Designing an antibody Fv against bleomycin resistance protein

The target is bleomycin resistance protein: MKCNKTIPILRIFDYDKAIEFYVNWLGFKIDWEYPLEKNSPVYIQVSLNGLELHLSEHHGDSAPGAHVYVDCVGLKEFHKEITAKNYKYNSPGLEETFHGTWAVTINDPFFNRITFNEERN

The starting Fv, with VH and VL each numbered sequentially, is: VH: QVQLQESGPGLVKPSQTLSLTCSFSGFSIDTFLVGNGWIRQPSGKGLEWLAYIFQDDDKYYNPSLKSRLTISKDTSKNQVSLKITSVTAADTAVYFCAREEYGGIRYWGQGTLVTVSS VL: DIQMTQSTSSLSASVGDRVTITCRASQRIRKNVAWYQQKPGKAVKLLIYYASNLASGVPSRFSGSGSGTDYTLTISSLQQEDFATYFCQQQYGIHGTFGQGTKLEIK

Every structure and outcome here is a computed prediction, with no experimental confirmation.

What verdict would you give VL Y50R? Unfavourable; predicted binding goes down. VL Tyr50, in CDR-L2, lies against target Ile30, Trp32 and Glu33, whereas the arginine mutant cannot be placed reliably. A positive charge near a glutamate looks attractive, but it probably cannot replace a broad ring resting on this strand. The starting design remains the running best.

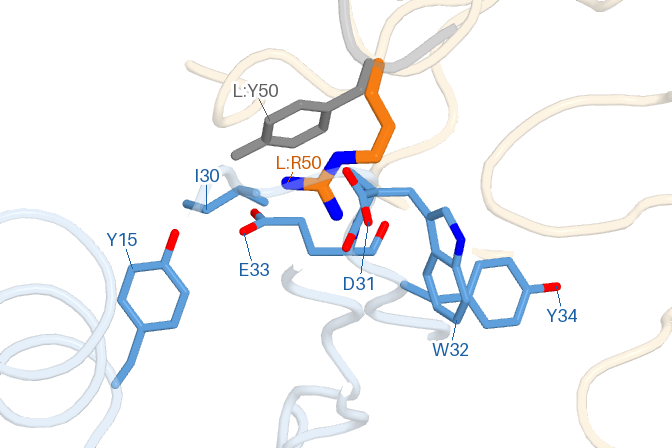
VL Y50R overlaid on the earlier pose, with the old side chain gray, the new one orange and target residues, including Ile30, Trp32 and Glu33, blue. Here and below, any dashes link polar atoms that lie close in one sampled model; only those that persist from model to model count as bonds in the text.

Can a mutant with VH Q55W and VH Y102K out-bind the running best? Yes, it is predicted to, and both edits are kept. In CDR-H2, VH Gln55 has no lasting contact, while tryptophan grazes target Tyr34. In CDR-H3, lysine leans on target Trp32 as the tyrosine does, though VH Glu100 loses its contact with target Tyr34. A lysine can lay its carbon chain and positive tip against an aromatic ring, which may help, but this pair does not separate the two edits.

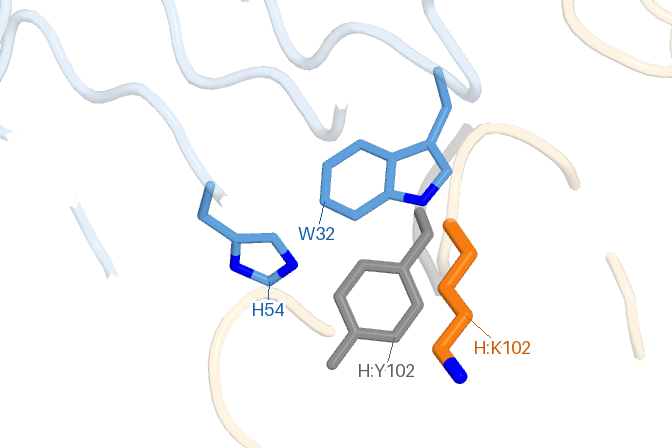
VH Y102K beside target Trp32 and His54.

Is VL G93E harmful or helpful? Helpful, according to the prediction, so it joins the running best. The CDR-L3 glycine has no stable contact, and glutamate only brushes target Pro35 and Leu36. More happens elsewhere: VL Tyr92 gains packing and a backbone hydrogen bond with target Leu36, and VH Tyr60 reaches target Glu37, while VH Phe32 loosens from target Tyr43. Replacing a flexible glycine may settle CDR-L3 against the target's loop.

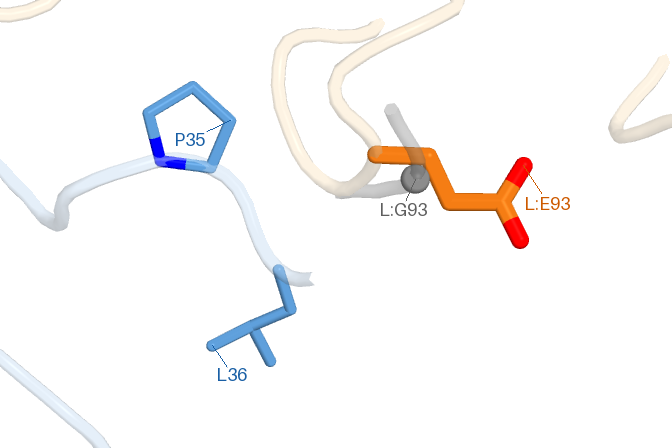
VL G93E beside target Pro35 and Leu36.

Is VL Y50P likely to be harmful? Yes, modelled binding falls sharply, and the edit is dropped. In the running best, VL Tyr50 covers target Ile30 through Glu33 and hydrogen-bonds to that glutamate. With proline, no dependable complex emerges. Proline lacks both the aromatic ring and the hydroxyl, and its constrained backbone may also distort CDR-L2.

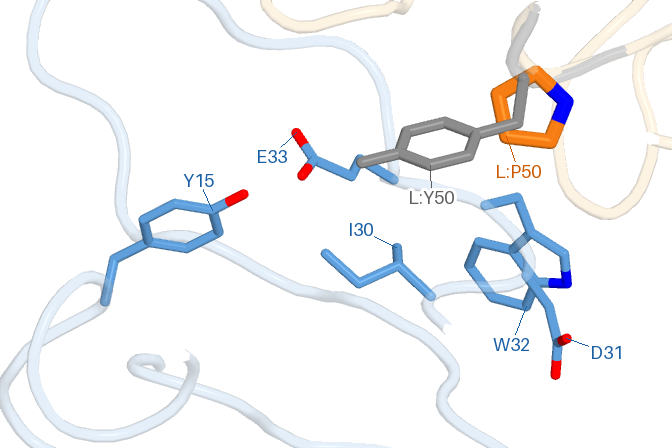
VL Y50P overlaid on the earlier pose, near target Ile30, Asp31, Trp32 and Glu33.

Would VH F32Y with VL Y50N leave the Fv binding any differently from the running best? Yes, far more weakly in the prediction, so neither stays. VH Phe32, in CDR-H1, only skims target Ile9 and Tyr43, while VL Tyr50 covers the strand around target Trp32. The mutant's placement is uncertain. Asparagine can form hydrogen bonds but offers little packing surface, so the lost ring is the likelier cause, although the VH edit could contribute.

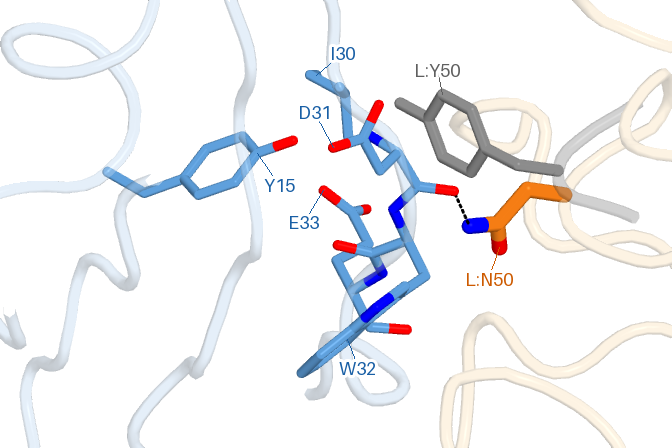
VL Y50N near target Ile30, Trp32 and Glu33.

How would you judge VH G103I together with VL Y92L? Very unfavourable; predicted binding drops steeply, and both are set aside. VH Gly103, in CDR-H3, just reaches target Trp32, and VL Tyr92 holds target Leu36. The mutant has no trustworthy binding position to inspect. A branched isoleucine might crowd the loop or forbid a shape that glycine allows, but either edit could be responsible.

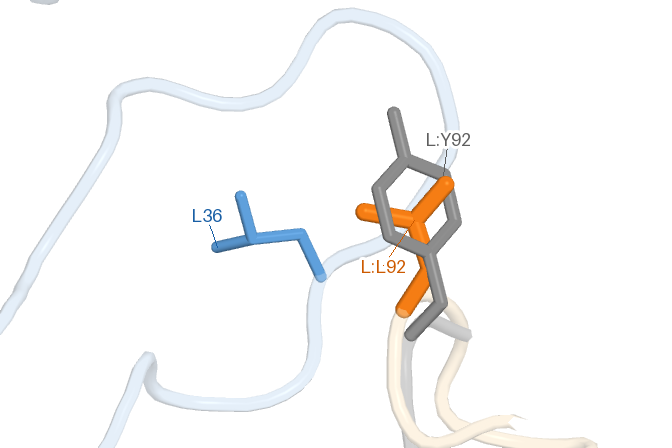
VL Y92L beside target Leu36.

Can the VL I94L mutant out-bind the running best? No, it is predicted to tie, and isoleucine stays. VL Ile94, in CDR-L3, rests on target Pro35. Leucine also reaches target Leu36 and Glu37, and VH Phe32 regains its packing on target Tyr43. Either hydrophobic side chain seems to serve, and extra contacts need not make a better design.

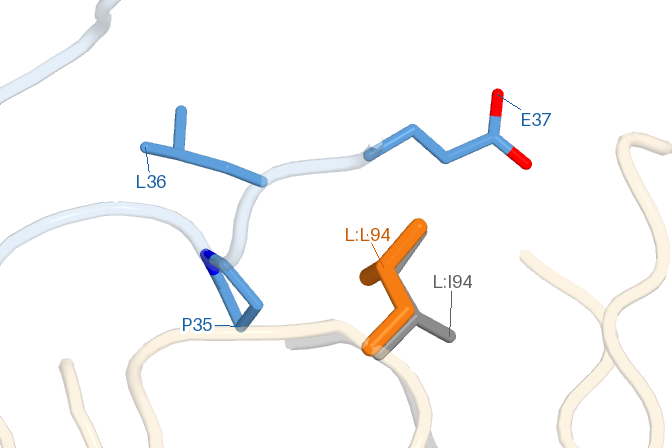
VL I94L beside target Pro35, Leu36 and Glu37.

Is VH L33F with VL R30Y harmful or helpful? Very harmful, as modelled, and the pair is discarded. VH Leu33, in CDR-H1, nestles against target Tyr34 and Tyr43. VL Arg30, in CDR-L1, lies on Tyr15 of a target helix and forms a salt bridge with target Glu33. The mutant cannot be positioned with confidence. Tyrosine gives up the charge pairing and phenylalanine may be too bulky, but their effects are entangled here.

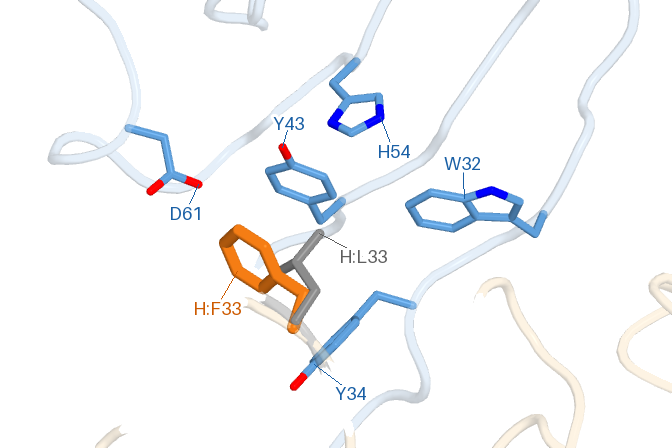
VH L33F overlaid on the earlier pose, near target Trp32, Tyr34 and Tyr43.

Is VH K102Y with VL Y92L likely to harm binding? Yes, the mutant is expected to bind less well and is not kept. The restored VH tyrosine still meets target Trp32, and VL Leu92 preserves both the packing and the backbone hydrogen bond with target Leu36, so the contacts do not explain the decline. Because this complex holds together with VL Leu92, suspicion for the earlier, steeper loss shifts toward VH G103I.

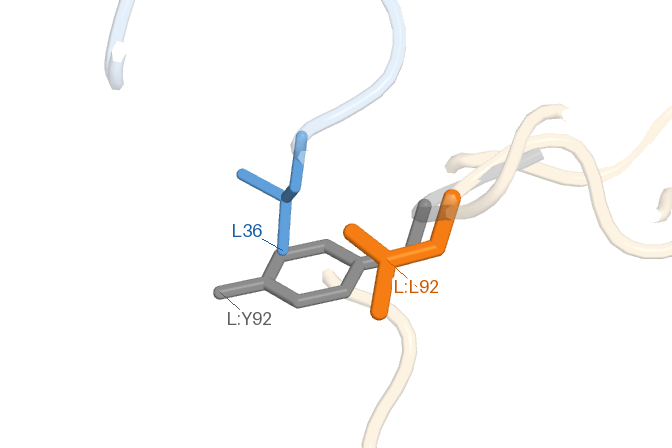
VL Y92L with target Leu36.

Would VL R30L change how the Fv binds? Yes, it is predicted to bind much more weakly, so arginine stays. VL Arg30 engages target Tyr15 and Glu33, while the leucine mutant finds no reliable arrangement. Leucine could in principle pack against a tyrosine, but it is shorter and uncharged, suggesting that hydrophobic surface alone is insufficient here.

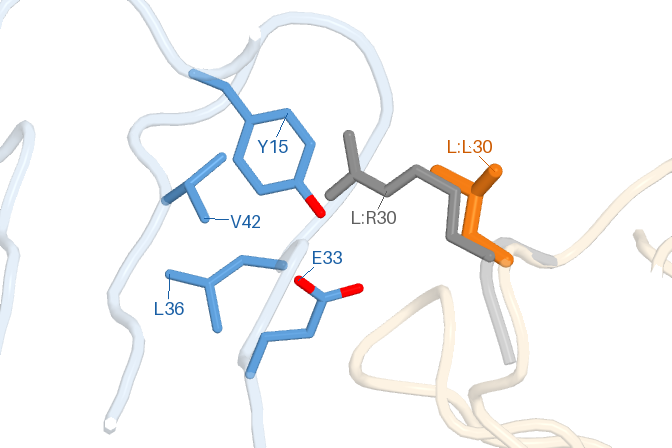
VL R30L near target Tyr15, Glu33, Leu36 and Val42.

What verdict would you give VH L33I combined with VL R30N? Strongly unfavourable; computed binding goes far down, and neither edit is retained. With the complex uncertain, there is no telling what becomes of the VH contacts with target Tyr34 and Tyr43 or the VL contact with target Tyr15. Neutral asparagine cannot make the salt bridge to target Glu33, a plausible cause, though isoleucine's different branching may also matter.

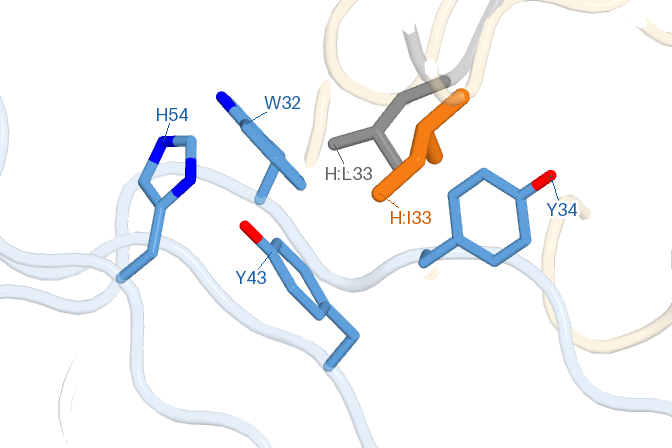
VH L33I overlaid on the earlier pose, near target Trp32, Tyr34 and Tyr43.

Can the VL Q91T mutant out-bind the running best? Yes, in the prediction it can, and it becomes the running best. Glutamine and threonine at this CDR-L3 position both make only glancing contact with target Pro35, and VL Tyr50 even loses its hydrogen bond to target Glu33. The contacts leave the gain unexplained; perhaps the smaller residue fits the loop better.

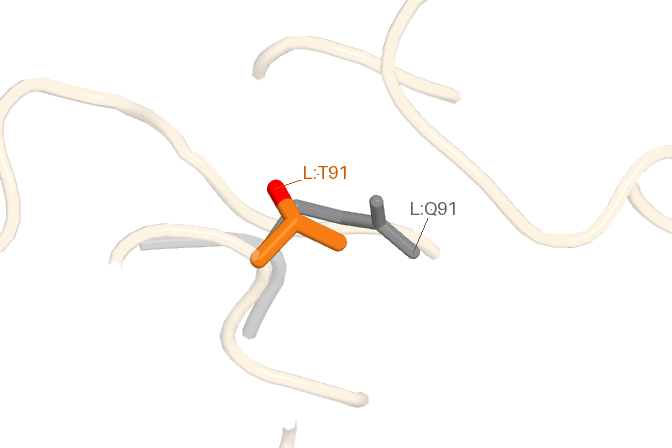
VL Q91T, with no target residue close enough to be drawn.

Is VH F54W with VH K102V harmful or helpful? Severely harmful, the prediction says, so both are rejected. VH Phe54, in CDR-H2, sits against target Tyr34, and tryptophan adds target Pro35. Valine keeps the lysine's contact with target Trp32 and adds target Tyr34. These wider contacts do not account for the loss, which might reflect the missing charge or an awkward fit of the larger ring.

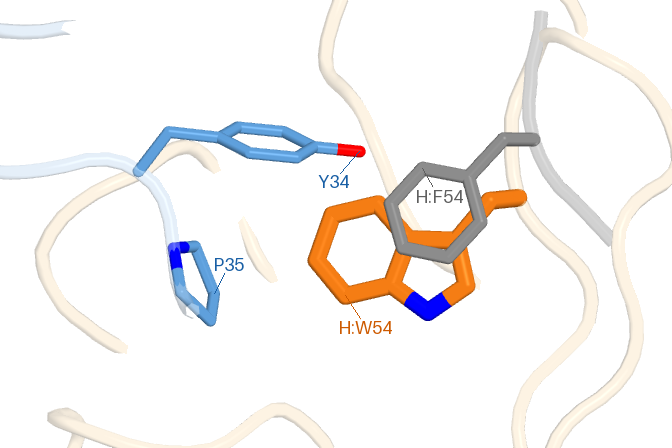
VH F54W beside target Tyr34 and Pro35.

Is VH F54D with VL A55Q likely to be harmful? No, it is modelled as roughly neutral, and the running best is unchanged. Aspartate only grazes target Tyr34 where phenylalanine packs against it, and VL position 55, in CDR-L2, has no persistent contact with either side chain. Unless the edits offset each other, the ring at VH position 54 seems dispensable.

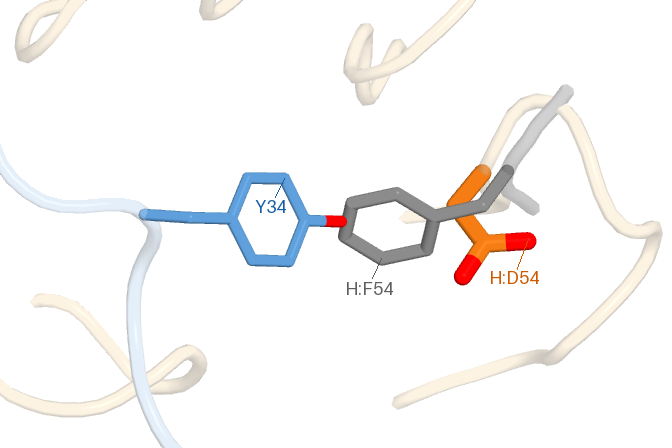
VH F54D beside target Tyr34.

Would VH K102Y alone leave the Fv binding any differently? Yes, more weakly by prediction, so lysine stays. Both side chains lie against target Trp32, and the contacts alone do not distinguish them. This reversal does isolate a preference for lysine over tyrosine, possibly because a positive charge suits the tryptophan's electron-rich ring and the neighbouring target Asp31 and Glu33.

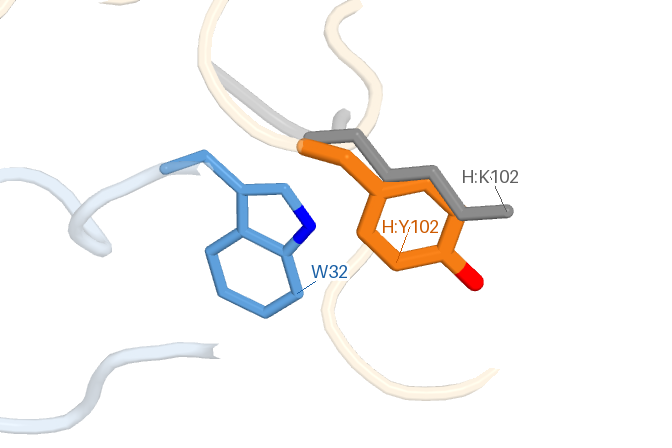
VH K102Y beside target Trp32.

How would you rate VL R30Y by itself? Highly unfavourable; predicted binding plunges, and the edit is dropped. The arginine's contacts with target Tyr15 and Glu33 give way to a poorly defined complex, even without VH L33F. Aromatic and aliphatic replacements both fare badly, which points to the salt bridge as the important feature.

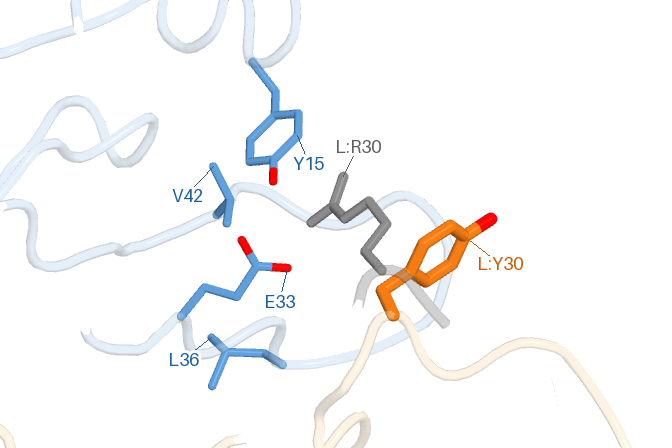
VL R30Y near target Tyr15, Glu33, Leu36 and Val42.

Can the VL Y92F mutant out-bind the running best? No, the two are predicted to be about level, and tyrosine stays. Phenylalanine retains the packing and hydrogen bond with target Leu36. That bond joins the two backbones, which is probably why removing the side chain's hydroxyl matters so little.

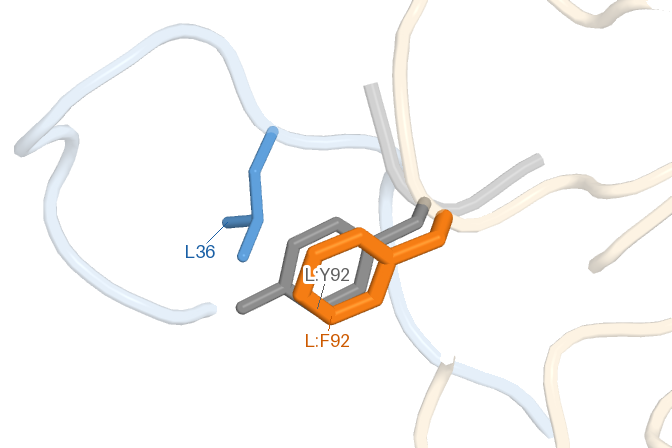
VL Y92F beside target Leu36.

The best design in the series carries VH Q55W, VH Y102K, VL Q91T and VL G93E, and is predicted to bind far better than the start, with a confidently modelled interface: VH: QVQLQESGPGLVKPSQTLSLTCSFSGFSIDTFLVGNGWIRQPSGKGLEWLAYIFWDDDKYYNPSLKSRLTISKDTSKNQVSLKITSVTAADTAVYFCAREEKGGIRYWGQGTLVTVSS VL: DIQMTQSTSSLSASVGDRVTITCRASQRIRKNVAWYQQKPGKAVKLLIYYASNLASGVPSRFSGSGSGTDYTLTISSLQQEDFATYFCQQTYEIHGTFGQGTKLEIK

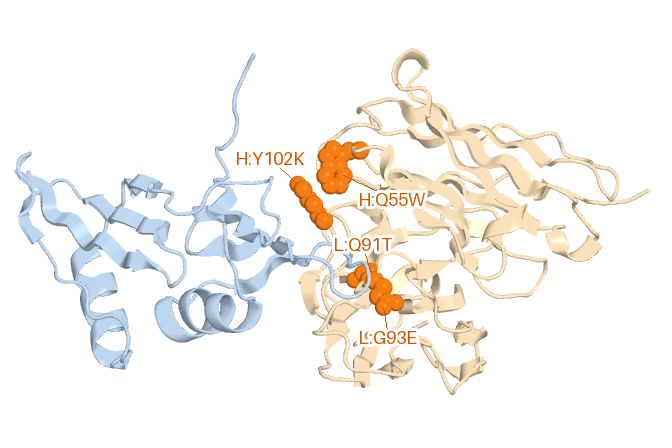
The final complex, with the target pale blue, the binder pale orange and side chains that differ from the start as orange spheres.

The predictions favour a binder that grips the target strand from Ile30 to Glu33 and the loop that follows. The clearest preferences are arginine at VL position 30, pairing with target Glu33 beside Tyr15, and tyrosine at VL position 50, spreading its ring along the strand. Against target Trp32, lysine is preferred to tyrosine at VH position 102.

Along the target loop, they favour backbone hydrogen bonding to Leu36, with tyrosine or phenylalanine at VL position 92 and isoleucine or leucine at VL position 94. VL Thr91 and Glu93 help despite little direct contact. VH Leu33, Phe54 and Trp55 surround target Tyr34, though none is tested alone and VH Phe54 appears replaceable.

Above all, the predictions argue against giving up VL Arg30 or VL Tyr50. Bulk at VH position 103 is suspect on less direct evidence, and the pairing of VH F54W with VH K102V is strongly disfavoured even though it touches more of the target.